# Antibody Fv variants against aspartate 1-decarboxylase

The target, aspartate 1-decarboxylase: MQRFMMKSKIHRAIVTDANLNYQGSITIDKNLMELADILPNEKVQVLNINNGARFDTYAIEGERGSGTICINGAAARLCQVGDIIIIISYAIMDDEEAKNYKPKVIFVDENNKPVNM

The starting Fv, with its heavy chain (HC) and light chain (LC) each numbered sequentially: VH: EVQLLESGGGLVQPGGSLRLSCAASGFTFSSFAMSWVRQAPGKGLEWVSSISRSGRYSYYADSVKGRFTISRDNSKNTLYLQMNSLRAEDTAVYYCAREDSAGGTPIQAEDVWGQGTTVTVSS VL: QAVLTQPASLSASPGASASLTCTLRSGFDVGDFSIYWYQQKPGSPPQYLLRYLSDSYKQQGSGVPSRFSGSKDASANAGILLISGLQSEDEADYYCMINYLNAQVFGGGTKLTVL

All structures and binding outcomes here are computed predictions, with no experimental measurements behind them.

## HC Gln108→Ser

The candidate carrying HC Gln108→Ser is predicted to underperform the starting Fv, which remains the parent sequence. In CDR-H3, the glutamine hydrogen-bonds to the backbone of target Gly65. Serine may be too short to reach it, although the candidate gives no reliable pose to confirm this.

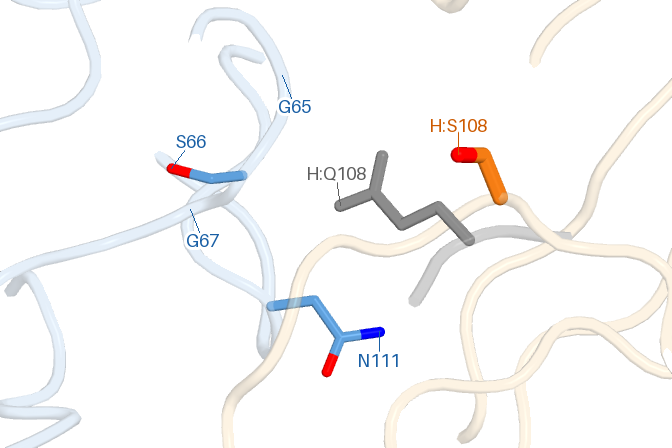
HC Gln108→Ser, with the old side chain in gray, the new one in orange and target Gly65, Ser66, Gly67 and Asn111 in blue. Dashes in these pictures mark polar contacts in a single prediction; the text goes by what most predictions agree on, which may be fewer bonds.

## LC Leu53→Tyr

Introduce LC Leu53→Tyr and predicted binding improves. Both side chains rest against target Glu63 from CDR-L2, and elsewhere LC Asn99 gains a contact with target Gly65. The aromatic ring plausibly offers the glutamate a broader surface. This candidate becomes the parent sequence.

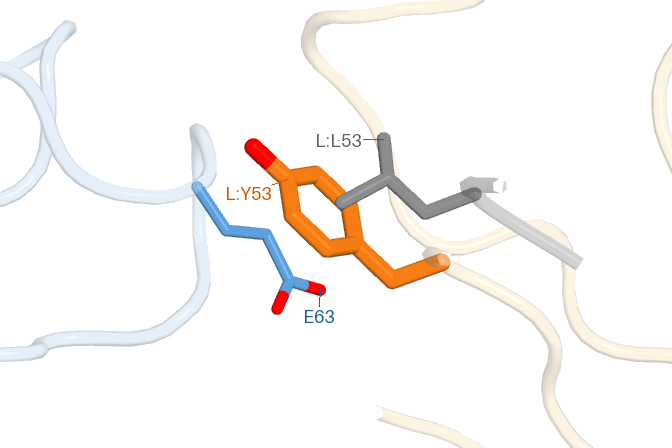
LC Leu53→Tyr beside target Glu63.

## LC Leu101→Asn

LC Leu101→Asn is worth a look, because it is predicted to impair binding. The CDR-L3 leucine lies against target Asn31 and Met117, whereas asparagine holds no lasting contact. LC Asn99 also loses touch with target Gly65. This patch appears to need more nonpolar surface than a small amide supplies, and leucine stays.

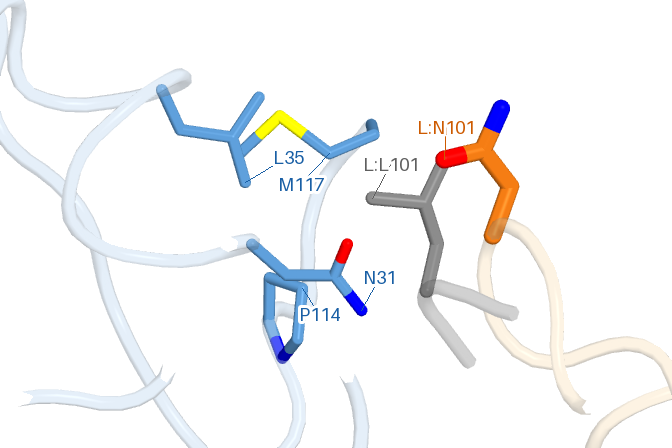
LC Leu101→Asn with target Asn31, Leu35, Pro114 and Met117.

## HC Pro106→Ser

Set against the parent sequence, HC Pro106→Ser is predicted to roughly match it. The CDR-H3 proline sits against target Ser66, which the replacement only grazes. That contact seems to contribute little in this setting, and the change is not carried forward.

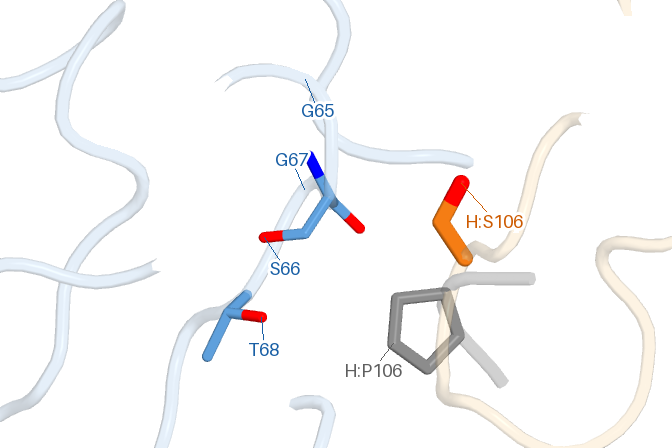
HC Pro106→Ser alongside the target loop from Gly65 to Thr68.

## LC Leu101→Tyr

Introduce LC Leu101→Tyr and what you get is an improvement in modelled binding. Tyrosine keeps the contacts with target Asn31 and Met117, extends to Leu35 and hydrogen-bonds to Glu34 on the same target helix. The likely advantage is a ring that covers nonpolar surface while delivering a hydroxyl to a carboxylate. The change joins the parent sequence.

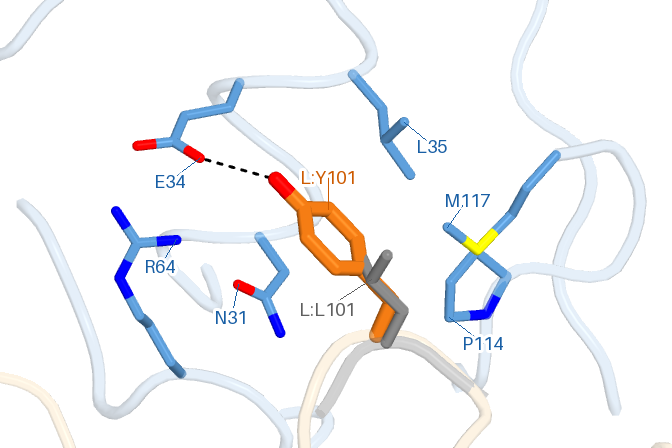
LC Leu101→Tyr among target residues including Asn31, Glu34, Leu35 and Met117.

## HC Glu99→Asp

HC Glu99→Asp merits attention, because it sharply impairs predicted binding. The CDR-H3 glutamate forms a salt bridge with target Lys113, which aspartate scarcely reaches. A new hydrogen bond from HC Ser101 to target Asn111 does not compensate. Since the two acids differ by one methylene group, reach appears to matter as well as charge. Glutamate is retained.

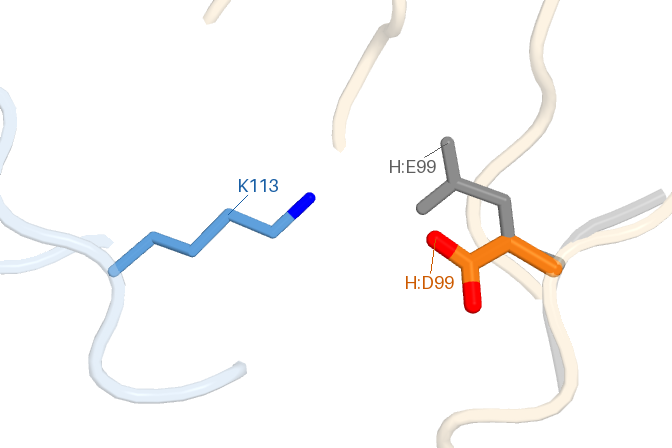
HC Glu99→Asp with target Lys113.

## LC Asn102→Thr

The candidate with LC Asn102→Thr is computed to underperform the parent sequence. The CDR-L3 asparagine contacts target Lys113 and Met117 and hydrogen-bonds to the backbone of target Pro114. Threonine lies against Pro114 and Met117 but gives up the bond and the lysine contact, probably because its shorter, branched side chain cannot place a donor as the amide does. Asparagine stays.

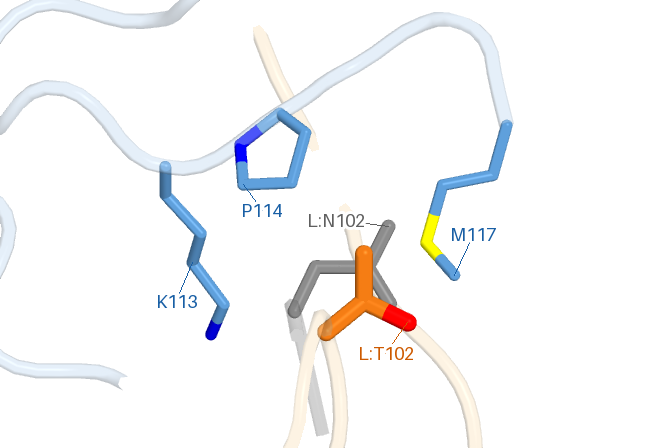
LC Asn102→Thr near target Lys113, Pro114 and Met117.

## LC Ser34→Asp

Introduce LC Ser34→Asp and predicted binding declines steeply. The CDR-L1 serine hydrogen-bonds to target Glu63. No dependable pose emerges for the candidate, but replacing a hydroxyl donor with a carboxylate would be expected to remove that bond and bring two negative charges together. The change is dropped.

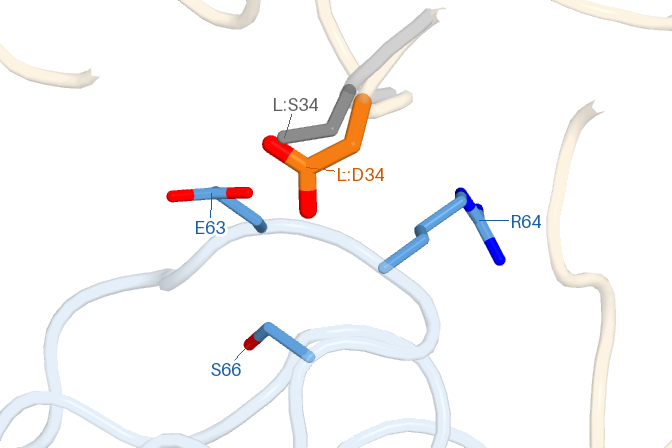
LC Ser34→Asp laid onto the parent's pose, with target Glu63, Arg64 and Ser66.

## LC Asp32→Arg

LC Asp32→Arg is worth examining, because it is predicted to weaken binding greatly. The CDR-L1 aspartate forms salt bridges with target Lys30 and Arg64, and its backbone hydrogen-bonds to that of Arg64. Reversing the charge presumably turns attraction into repulsion, though the candidate's pose is too uncertain to show it. The parent sequence keeps aspartate.

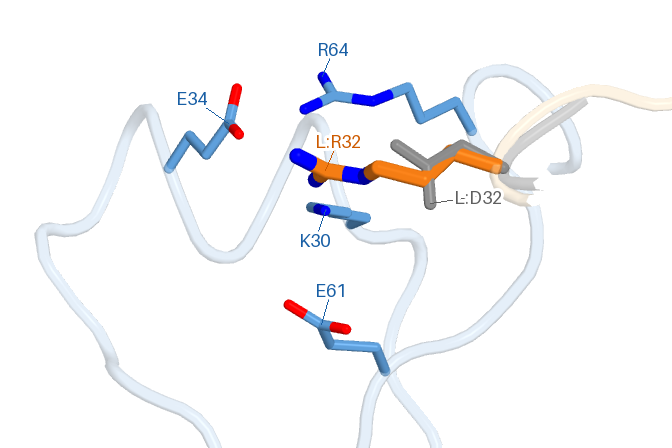
LC Asp32→Arg laid onto the parent's pose, with target Lys30, Glu34, Glu61 and Arg64.

## LC Asn99→Tyr

In predicted binding, LC Asn99→Tyr stands about level with the parent sequence. The CDR-L3 asparagine rests on target Gly65, while tyrosine only brushes target Gly65 and Lys113. The added bulk apparently finds no useful surface, and the change is not adopted.

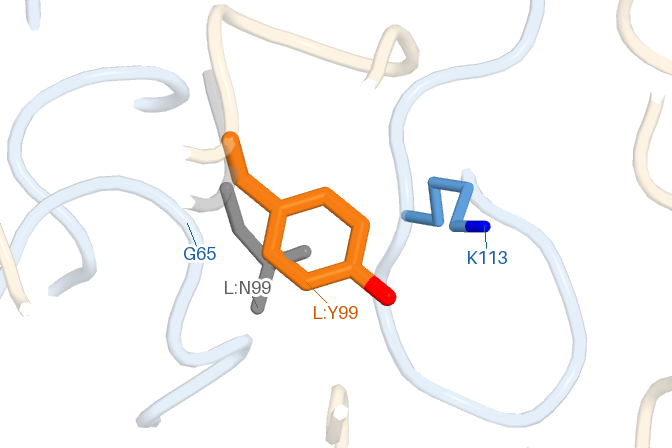
LC Asn99→Tyr with target Gly65 and Lys113.

## LC Tyr57→Lys

Introduce LC Tyr57→Lys and the result is better computed binding. The CDR-L2 tyrosine makes only glancing contact with target Glu63, and lysine has no consistent partner, so local contacts do not explain the gain. A positive charge near Glu63 may help at a distance.

New contacts do appear in CDR-H3: HC Thr105 meets target Ser66, HC Ile107 meets target Gly65, and the HC Pro106 backbone hydrogen-bonds to target Asn111. This candidate becomes the parent sequence.

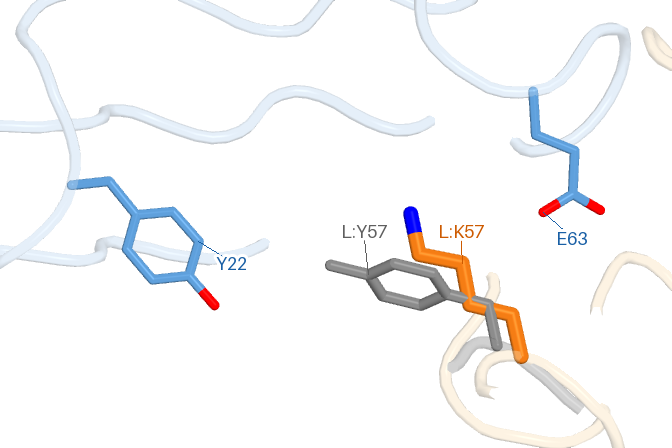
LC Tyr57→Lys with target Tyr22 and Glu63.

## HC Tyr59→Met

HC Tyr59→Met deserves a look, because it severely impairs modelled binding. The CDR-H2 tyrosine hydrogen-bonds to target Asp109 and lies against target Lys113 and Val115. Methionine merely skims all three, and the three newly gained CDR-H3 contacts disappear. A flexible thioether seems a poor substitute for a rigid ring bearing a hydroxyl, and tyrosine is kept.

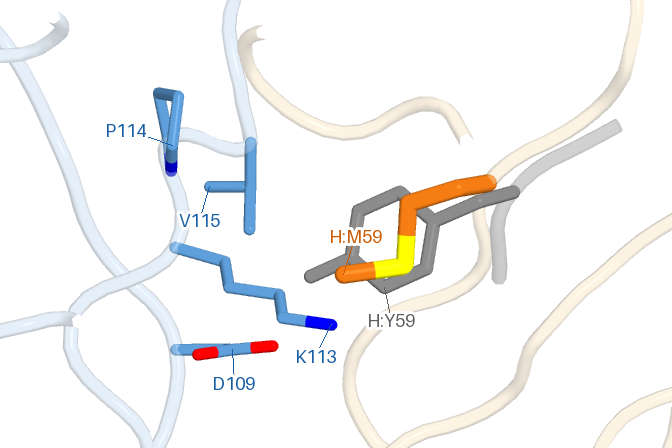
HC Tyr59→Met with target Asp109, Lys113, Pro114 and Val115.

## HC Arg53→Phe

Compared with the parent sequence, HC Arg53→Phe is predicted to bind less well. Both residues contact target Glu110 from CDR-H2, but phenylalanine offers no complementary charge. In CDR-H3, HC Thr105, Pro106 and Ile107 also lose their respective interactions with target Ser66, Asn111 and Gly67. Either effect could contribute, and arginine remains.

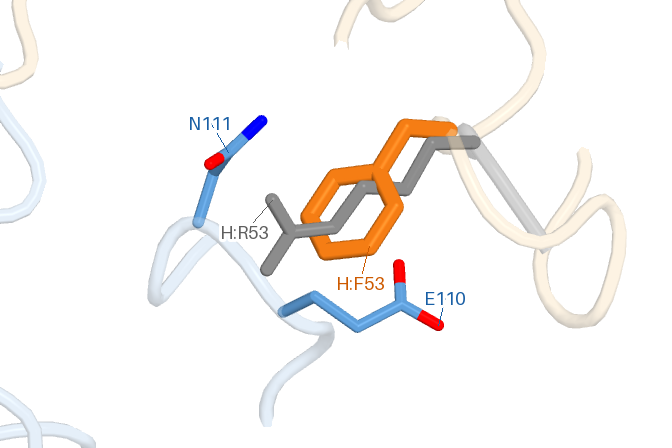
HC Arg53→Phe beside target Glu110 and Asn111.

## HC Tyr57→Leu

Introduce HC Tyr57→Leu and what you get is a large decline in predicted binding. The CDR-H2 tyrosine spans target Asp109, Glu110 and Val115, whereas leucine misses Glu110. HC Ser54 loses its hydrogen bond to that glutamate, and HC Thr105 and Pro106 lose their links to target Ser66 and Asn111.

HC Arg53 gains a salt bridge and a backbone hydrogen bond with target Glu110, but these do not offset the losses. The ring may help seat the whole target loop, and it is retained.

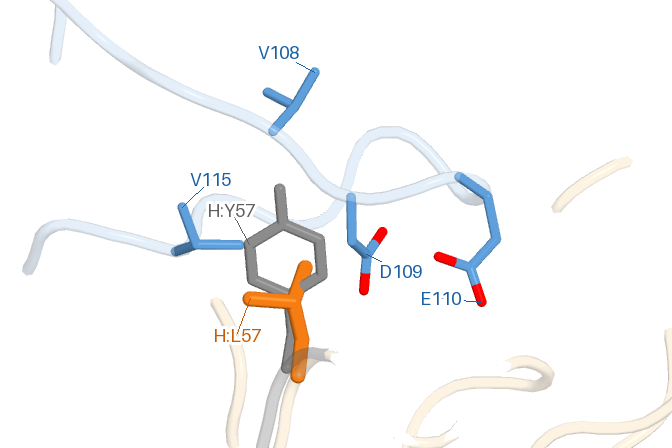
HC Tyr57→Leu with target Val108, Asp109, Glu110 and Val115.

## LC Tyr53→Val

LC Tyr53→Val is of interest, because it is expected to weaken binding. Valine still touches target Glu63, but that glutamate gains a salt bridge with LC Lys57 while losing its hydrogen bond to LC Ser34 and its salt bridge with LC Arg51. The larger ring may hold Glu63 toward those two partners. The change is set aside.

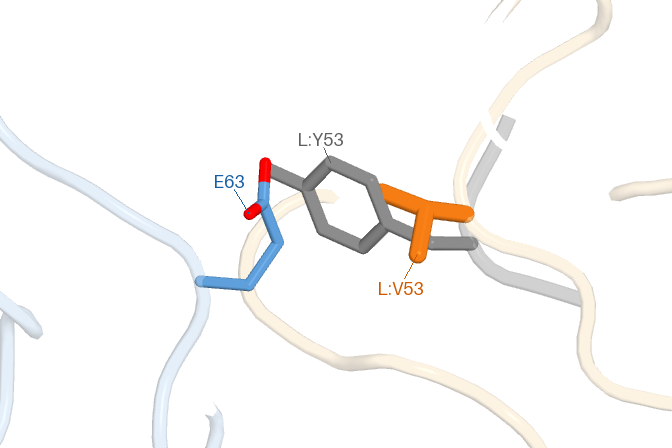
LC Tyr53→Val beside target Glu63.

## The resulting Fv

The best-ranked sequence of the series: VH: EVQLLESGGGLVQPGGSLRLSCAASGFTFSSFAMSWVRQAPGKGLEWVSSISRSGRYSYYADSVKGRFTISRDNSKNTLYLQMNSLRAEDTAVYYCAREDSAGGTPIQAEDVWGQGTTVTVSS VL: QAVLTQPASLSASPGASASLTCTLRSGFDVGDFSIYWYQQKPGSPPQYLLRYYSDSKKQQGSGVPSRFSGSKDASANAGILLISGLQSEDEADYYCMINYYNAQVFGGGTKLTVL

It carries LC Leu53→Tyr + LC Tyr57→Lys + LC Leu101→Tyr. It is predicted to bind far better than the starting Fv, and its interface is modelled with confidence.

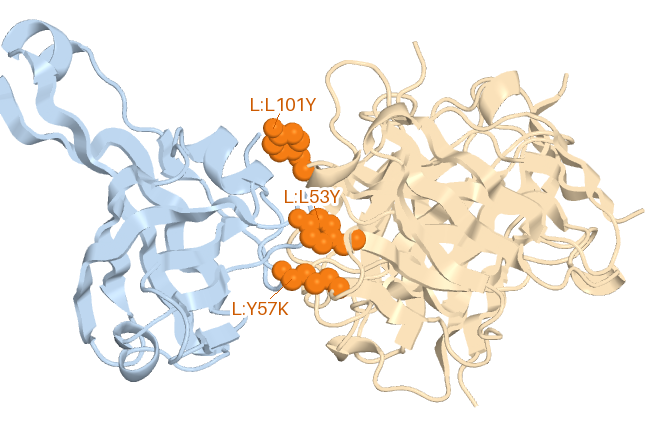
The whole final complex, with the target in pale blue, the Fv in pale orange and side chains that differ from the start as orange spheres.

## What this target asks of a binder

Around target Lys30, Glu63 and Arg64, the predictions favor matched charges and donors. An acid at LC 32 pairs with both basic residues, while LC Ser34 and the framework residue LC Arg51 engage Glu63. Nearby, tyrosine outranks leucine and valine at LC 53, and lysine outranks tyrosine at LC 57 for less certain reasons.

Along the target loop from Asp109 to Val115, they favor tyrosines at HC 57 and HC 59, arginine at HC 53, the full reach of glutamate at HC 99 and an amide at LC 102. At LC 101, a ring with a hydroxyl suits the target helix bearing Asn31, Glu34 and Leu35.

Near target Gly65 and Ser66, HC 106 and LC 99 each tolerate the one replacement tried. Glutamine is preferred to serine at HC 108, although it is not among the final model's contacts.

The changes the predictions most disfavor are those that put like charges together, shorten the acid that reaches target Lys113, or remove either contacting tyrosine from CDR-H2.